The target was the possible lipid asymmetry ABC transporter MlaABCDEF component MlaB from Campylobacter iguaniorum.

Target sequence: MRYLSLLVMAFLMSGCIAKDAPNMRYYELNALLSSQPRCDRSANVEVYVEPIKSLDTFQTRGIIYKQDNQISYLDNSKFIAYPSVMIYKSLISYLDFNCKFKPVLSKNDAKVVLKISLLNLYANKNSANLELFVSVIQNDKTIANKLFRIKKDMIKFSDEDIALAMNQAMNEFFKELHELLKELA

Starting minibinder sequence: DVEIEKAIESLTSAAMQAVLFDDAPDEVLAEYERQLEAMLEETGSEDVQYHLELFRRVRAERQ

Structure prediction before any mutation:
């Protein structure tokens, strides 16, 4: 009788705990790599990418959307890591996959240094928006500065479509940055 | 007109590099902000207005 009462109490408490679990989804930003043709890496330009700086607003795993003058986060969706970290890792992968540039681990081994700041990453009802400022340095001199403003339209406003559009915006940035570096080299 | 566009690009680039990547002292940043304000008043450029708003936002985060 005493042990049966304790068992019933344990069942009641377990039922209450289970009903409030959140249903969270996690998203990642990744380089979209094409089928790779063979290439000769002996002519590649060594590039050092500094860790990407971010404004405080974007030092979060929250996925930001803006409506009028209000900033909100998606309720049940987060990034798996900080956007600046995911963009940095993805850029290194993108550069390593493409044959014209070789990412290096030290500024001293590089012919080109990239400084990048993440300025904006958000969705509104119509689009995903990404803004980065890039400084390109060669021989300890700034040889280019560019503000990248990339917008990707969405057909519908859902968490999955937002994450997809943000990833498309990031990959468009990689493509545009790669073209800038080719023009300078 | 081409000279104005080159001046805008030069000023906006230098200001953004100073506020984002250089360890520029506050008096240097204040001078860049004044120059951006003057350029906006002289040109009415939407690009200058956008860079000034961005410059101010980044500068505020450093304080």
């Amino acid at each position: 009788m005493r042990y049966l009462s304790l068992l019933v109490m344990a069942f009641l408490m377990s039922g209450c705990i289970a009903k409030d679990a959140p249903n969270m989804r996690y998203y990642e930003l990744n380089a979209l790599l094409s089928s790779q043709p063979r290439c000769d890496r002996s002519a590649n330009v060594e590039v050092y990418v500094e860790p990407i700086k971010s404004l405080d607003t974007f030092q979060t795993r929250g996925i930001i959307y803006k409506q009028d003058n209000q900033i909100s986060y998606l309720d049940n969706s987060k990034f798996i890591a900080y956007p600046s970290v995911m963009i940095y890792k993805s850029l290194i992968s993108y550069l390593d996959f493409n044959c014209k540039f070789k990412p290096v681990l030290s500024k001293n081994d590089a012919k080109v240094v990239l400084k990048i700041s993440l300025l904006n990453l958000y969705a509104n009802k119509n689009s995903a928006n990404l803004e980065l400022f890039v400084s390109v340095i060669q021989n300890d001199k700034t040889i280019a500065n560019k503000l990248f403003r990339i917008k990707k339209d969405m057909i519908k406003f859902s968490d999955e479509d937002i994450a997809l559009a943000m990833n498309q915006a990031m990959n468009e940035f990689f493509k545009e940055l790669h073209e800038l570096l080719k023009e300078l080299a | 007109d081409v000279e104005i566009e080159k001046a805008i690009e030069s000023l906006t680039s230098a200001a953004m590099q100073a506020v984002l990547f250089d360890d520029a002292p506050d008096e240097v940043l204040a001078e860049y902000e004044r120059q951006l304000e003057a350029m906006l008043e002289e040109t009415g450029s939407e690009d200058v207005q956008y860079h000034l708003e961005l410059f101010r936002r980044v500068r505020a985060e450093r304080q």

Every structure and outcome here came from computational prediction, with nothing measured in the lab.

## Design 1: Q17D/Y50L/R57K

Applied to the starting sequence, Q17D/Y50L/R57K made the modelled interaction much weaker. In the starting binder, Gln17 on helix 1 hydrogen-bonded to the target's Thr142 and Asn145. On helix 3, Tyr50 hydrogen-bonded to target Glu131 and lay against Leu147 and Arg149, while the binder's Arg57 bonded to the backbone of target Leu119.

The variant could not be placed reliably on the target. A shorter, charged aspartate and a leucine with no hydroxyl may have broken polar links on both helices, but no single change could be blamed. The starting sequence remained the current lead.

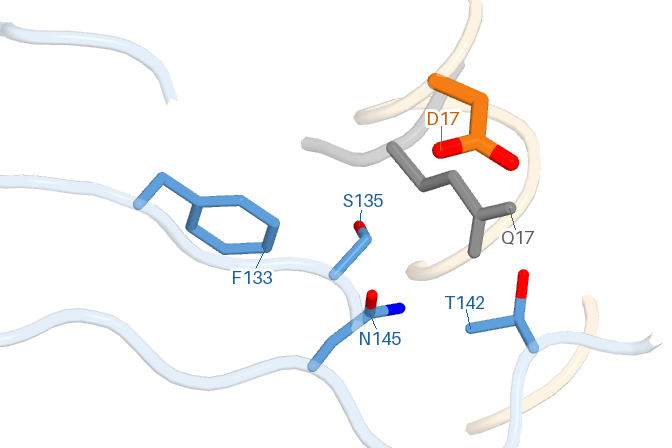
Q17D, with the old side chain in gray, the new one in orange, and target Phe133, Ser135, Thr142 and Asn145 in blue. In every panel, a dashed line is a polar contact in that particular model; the text goes by what most predictions agree on, which may be fewer bonds.

## Design 2: V58A

With V58A, the modelled interface improved, and this design became the current lead. Val58 on helix 3 had rested against target Leu55, which the smaller alanine only grazed. The binder's neighboring Arg57 now packed against Leu55 instead. Removing the branched side chain may have let this end of the helix settle more comfortably beside the target loop.

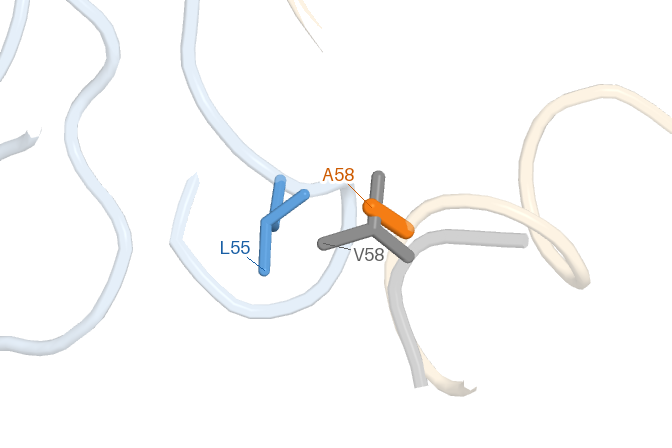
V58A beside target Leu55.

## Design 3: E61Q

E61Q was predicted to be tolerated, with no clear gain or loss. Glu61, near the end of helix 3, packed against target Leu55 and Asp56 and hydrogen-bonded to the Asp56 backbone, although this brought two negative charges together. Glutamine kept those contacts, removed the like-charge pairing, and added hydrogen bonds to the target's Ser54 backbone and Asp56 side chain. The unchanged outcome suggested that the repulsion had cost little. The current lead kept Glu61.

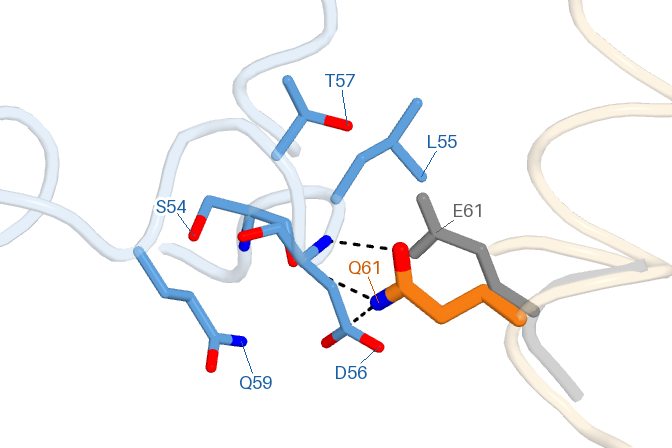
E61Q with target Ser54, Leu55, Asp56, Thr57 and Gln59.

## Design 4: L20D/R57M/E61M

The combination L20D/R57M/E61M was predicted to be severely damaging and was dropped. Leu20 on helix 1 had packed against target Ser117, Leu119 and Phe133, a largely nonpolar patch where burying an aspartate would probably be costly. The methionines replaced two binder residues that touched target Leu55, and Met61 could not be expected to reproduce glutamate's hydrogen bond. No dependable model of the complex emerged, so these possible causes stayed unresolved.

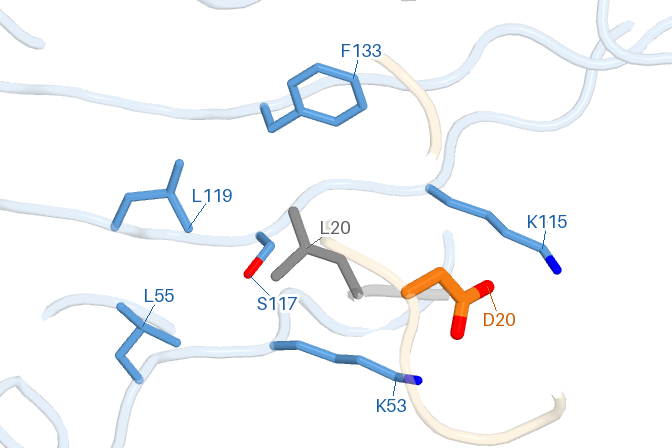
L20D, with the variant laid onto the earlier design's pose, near target Ser117, Leu119 and Phe133.

## Design 5: F21Y/E61I

The modelled interface deteriorated sharply with F21Y/E61I, and neither change was kept. Phe21 on helix 1 had sat against the target's strand residues Lys115, Ile116, Ser117, Phe133 and Ser135. Tyrosine lost the Ile116 contact but made hydrogen bonds to Ser117 and to the backbones of Lys115, Ser117 and Phe133.

On helix 3, Ile61 touched only target Leu55, giving up both the packing and the hydrogen bond at Asp56, and the binder's Arg57 also came away from Leu55. The weakened hold on the loop, the cost of burying a hydroxyl, or both could have outweighed the new hydrogen bonds.

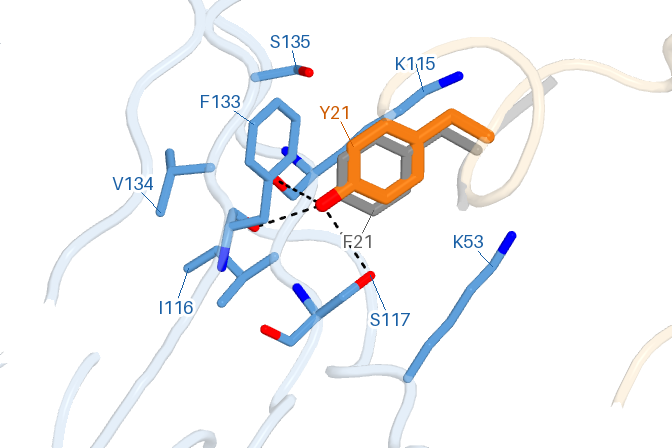
F21Y among target Lys115, Ile116, Ser117, Phe133 and Ser135.

## Design 6: S13T

S13T alone left the modelled interaction far weaker, so the current lead stood. Ser13 on helix 1 had touched target Asn145, whereas the threonine variant had no trustworthy placement. Threonine keeps the hydroxyl and adds only a methyl group, and the contacts did not explain so large an effect.

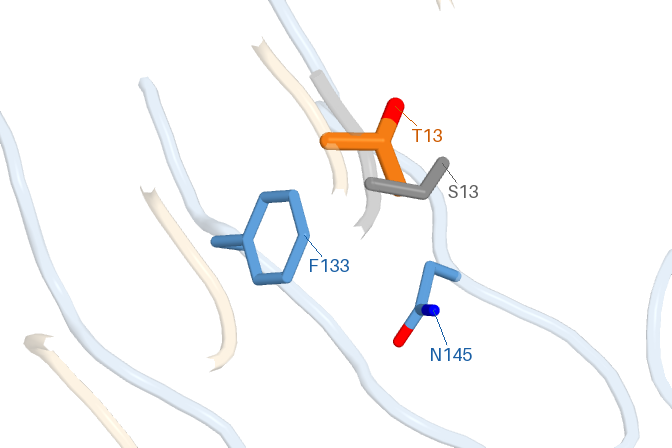
S13T near target Phe133 and Asn145.

## Design 7: S13T/V28T/Y50H

S13T/V28T/Y50H was predicted to be advantageous, and all three changes entered the current lead. Thr13 kept the contact with target Asn145 and also reached Phe133. Position 28, on binder helix 2, made no consistent target contact before or after. His50 preserved tyrosine's hydrogen bond to target Glu131 and its packing against Glu131 and Arg149, but no longer touched Leu147. Elsewhere, the binder's Arg57 gained a hydrogen bond to target Asn120 while approaching the positively charged Lys66.

The smaller ring at position 50 may have allowed a better fit, although the changes were not separated. Since S13T alone had been damaging in the model, its effect appeared to depend on the rest of the sequence.

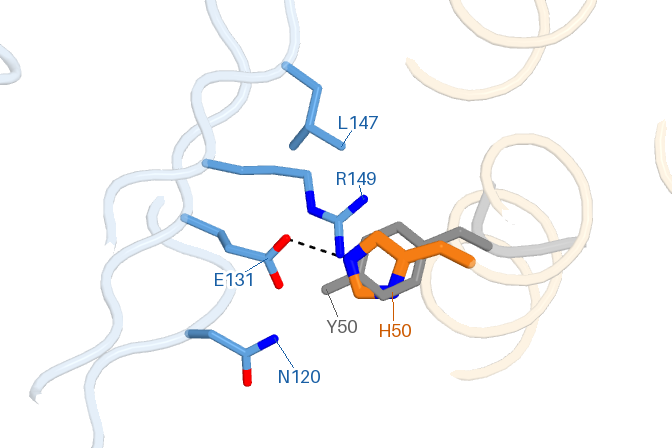
Y50H with target Asn120, Glu131, Leu147 and Arg149.

## Design 8: Q17A

After Q17A, the modelled interaction got weaker. The binder's Gln17 had both packed against and hydrogen-bonded to target Thr142 and Asn145. Alanine reached neither and touched Phe133 instead. That small nonpolar contact apparently did not make up for a long side chain bridging two polar residues, and Gln17 was retained.

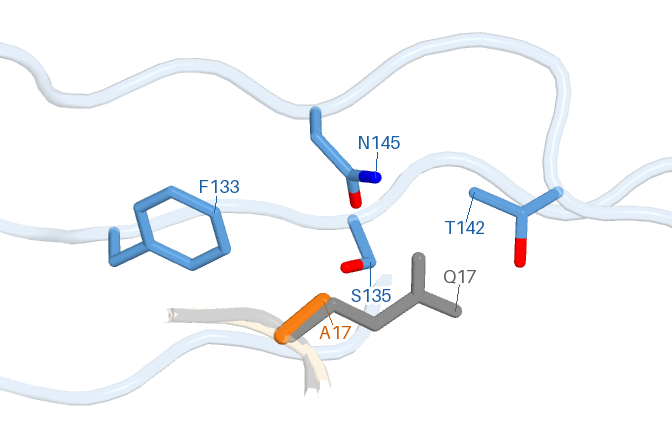
Q17A facing target Phe133, Ser135, Thr142 and Asn145.

## Design 9: M16L

M16L left the modelled interface about as good as before. Leucine at this helix 1 position packed against target Phe133, as methionine had, and the binder's Gln17 picked up a contact with the same ring. Either hydrophobic side chain seemed able to cover this aromatic surface. The current lead was unchanged.

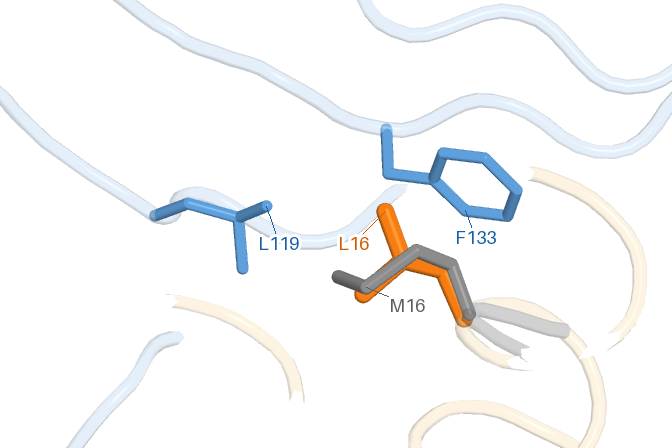
M16L beside target Leu119 and Phe133.

## Design 10: F21Y/H50E/A58I

A large deterioration of the modelled interface followed F21Y/H50E/A58I, and the design was set aside. Its position on the target was too uncertain to read new contacts. Glu50 would have put a negative charge next to target Glu131, formerly histidine's hydrogen-bond partner. Tyr21 added a hydroxyl to a closely surrounded ring, and Ile58 restored bulk where trimming had helped. Each was a plausible liability, but none was isolated.

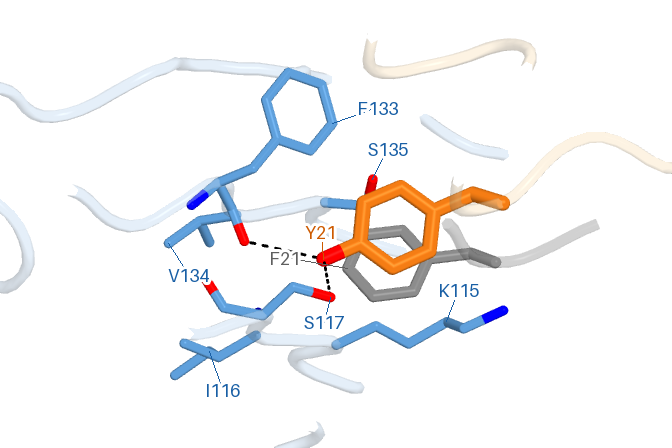
F21Y with target Lys115, Ile116, Ser117, Phe133, Val134 and Ser135.

## Design 11: L54Q

The single change L54Q was predicted to be highly damaging. Leu54, in the middle of helix 3, had packed against target Leu119 and Leu147, and with glutamine there the prediction found no convincing arrangement of the complex. A polar amide would shed water against those leucines without gaining hydrogen bonds from their side chains, which probably explained the loss. Leu54 stayed in the current lead.

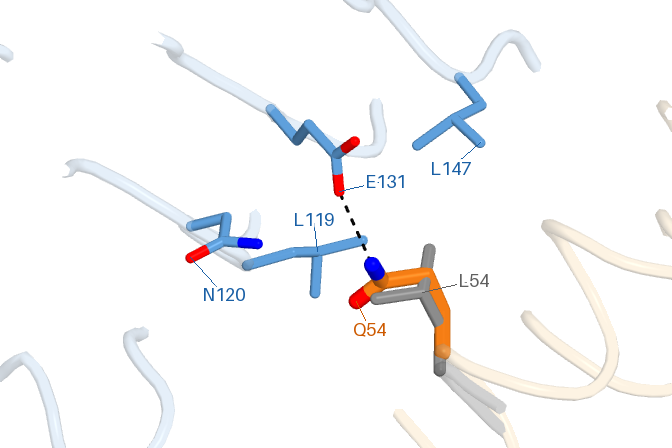
L54Q near target Leu119, Asn120, Glu131 and Leu147.

## Design 12: M16L/R57I

M16L/R57I made the modelled interaction stronger, and the pair was carried forward in the current lead. Leu16 again covered target Phe133, and the binder's Gln17 again gained contact with that ring. Arg57 had hydrogen-bonded to target Asn120 and the Leu119 backbone, but sat close to the like charge of Lys66. Ile57 gave up those bonds and only brushed target Leu55.

Because M16L alone had been neutral on the same background, the gain pointed to R57I, at least alongside Leu16. Relief of charge repulsion, or no longer having to immobilize a flexible arginine, may have been worth more than the lost bonds.

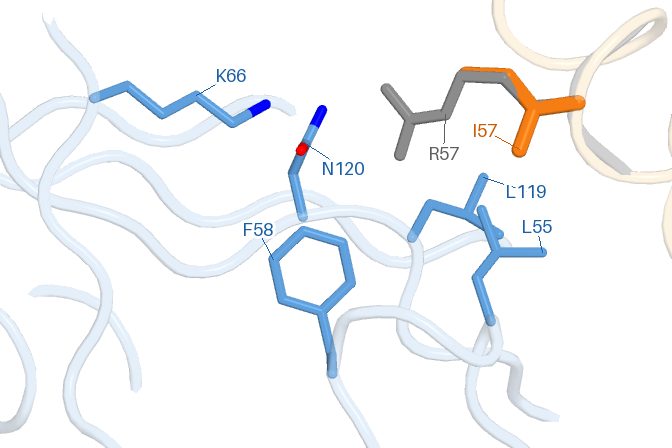
R57I with target Leu55, Phe58, Lys66, Leu119 and Asn120.

## Design 13: E61L

With E61L, the modelled interaction became much weaker, and the change was rejected. Leucine still lay against target Leu55 and Asp56, but the hydrogen bond to the Asp56 backbone disappeared. Both leucine and glutamine removed the negative charge at binder position 61, yet only glutamine, which kept that bond, had been tolerated. This implied that a polar link to the loop mattered more than avoiding the nearby like charge.

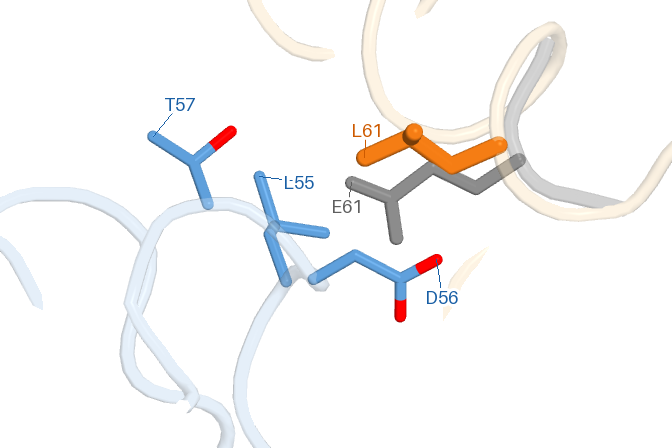
E61L beside target Leu55, Asp56 and Thr57.

## Design 14: F21H/D47G/A58I

F21H/D47G/A58I caused the modelled interface to deteriorate greatly and was not carried forward. His21 hydrogen-bonded to target Lys115, Ser117 and Ser135 and touched Val134, but lost phenylalanine's packing against Lys53 and Ser117. On helix 3, Gly47 gave up aspartate's marginal contact with target Arg149, while Ile58 packed against target Leu55.

Other binder residues were affected too. His51 gained a hydrogen bond to target Glu131, but Glu46 lost its salt bridge with target Arg149, and Thr13 and Gln17 stopped packing against target Asn145 and Thr142, respectively. A more polar ring, a helix-loosening glycine or added bulk at position 58 could each have shifted the binder.

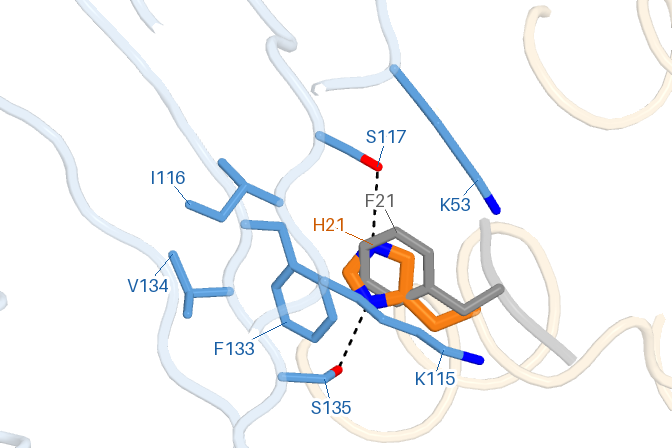
F21H among target Lys53, Lys115, Ser117, Phe133, Val134 and Ser135.

## Design 15: T13H/H50V/E61H

Together, T13H/H50V/E61H were predicted to be very damaging, leaving the current lead in place. No reliable complex was obtained, so only the old contacts offered clues. Val50 could not supply histidine's side-chain hydrogen bond to target Glu131. His13 may have crowded target Phe133 and Asn145, and His61 may have had the wrong geometry to bond to the target's Asp56 backbone.

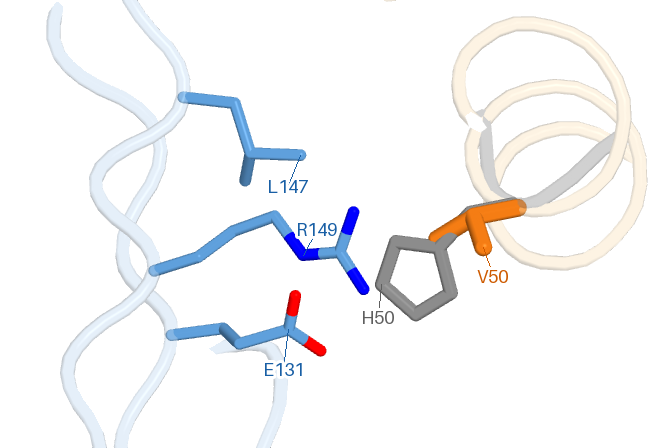
H50V, with the variant superimposed on the earlier design's pose, near target Glu131, Leu147 and Arg149.

## Design 16: Q17H

The modelled interaction held steady with Q17H. Histidine kept glutamine's packing against target Phe133, Thr142 and Asn145 and its hydrogen bond to Asn145, while exchanging the bond to Thr142 for one to Ser135. Set beside Q17A, this suggested that binder position 17 needed reach and hydrogen bonding more than glutamine specifically. The current lead kept Gln17.

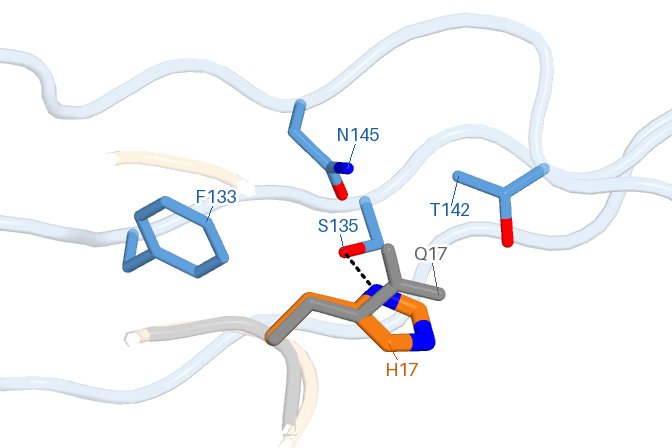
Q17H facing target Phe133, Ser135, Thr142 and Asn145.

## Design 17: T13S

The reversion T13S was predicted to be tolerated, without an advantage, and was not adopted. Serine still touched target Asn145 but lost threonine's contact with Phe133. The extra methyl group therefore seemed to add little in this background, which made it a doubtful explanation for the gain in design 7.

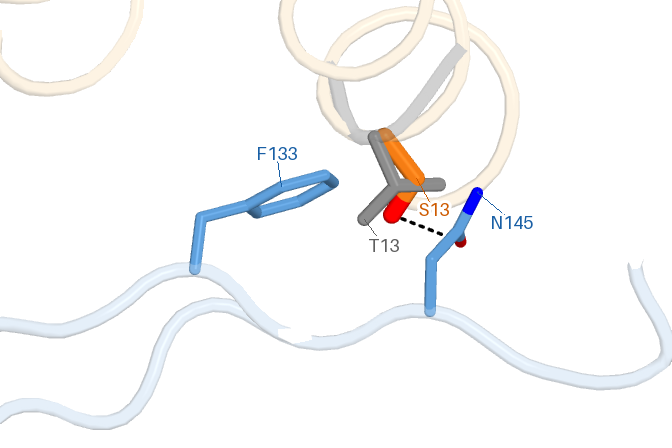
T13S near target Phe133 and Asn145.

## The overall lead and what the predictions favored

Design 12 was the best overall. It carried S13T/M16L/V28T/Y50H/R57I/V58A, and its modelled interface was confidently predicted and greatly improved over the start.

Final sequence: DVEIEKAIESLTTAALQAVLFDDAPDETLAEYERQLEAMLEETGSEDVQHHLELFRIARAERQ

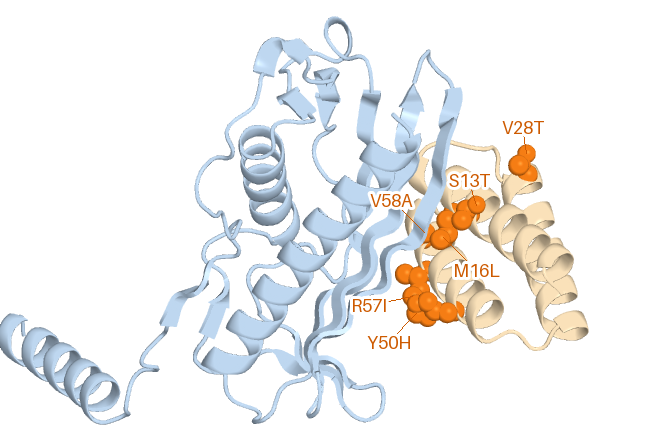
The whole final complex, with the target in pale blue, the binder in pale orange, and side chains that differ from the start as orange spheres.

The predictions favored a binder that laid hydrophobic side chains from helices 1 and 3 across the target's strands. Leucine or methionine at position 16 covered target Phe133, Leu20 met target Ser117, Leu119 and Phe133, and Phe21 occupied the site lined by target Lys115, Ile116, Ser117, Phe133 and Ser135. Leu54 spanned target Leu119 and Leu147. The case against polar replacements was clearest at position 54, because positions 20 and 21 were altered only in combinations, all of them predicted to be damaging.

Around that core, the models favored hydrogen-bonding side chains at three binder positions: glutamine or histidine at 17 for target Asn145, a polar ring such as histidine at 50 for target Glu131, and glutamate or glutamine at 61 for the target's Asp56 backbone. In the final binder, Glu46 also formed a salt bridge with target Arg149, and His51 rested against target Leu147. Near target Leu55, isoleucine was preferred to arginine at binder position 57 and alanine to valine at 58. Position 13 accepted serine or threonine in the final background, though it had been sensitive earlier.

The predictions argued against putting polar groups into the hydrophobic core, shortening position 17 to alanine, or making position 61 nonpolar. Extra hydrogen bonds were a poor guide by themselves, since several designs gained them without any improvement in the modelled interaction.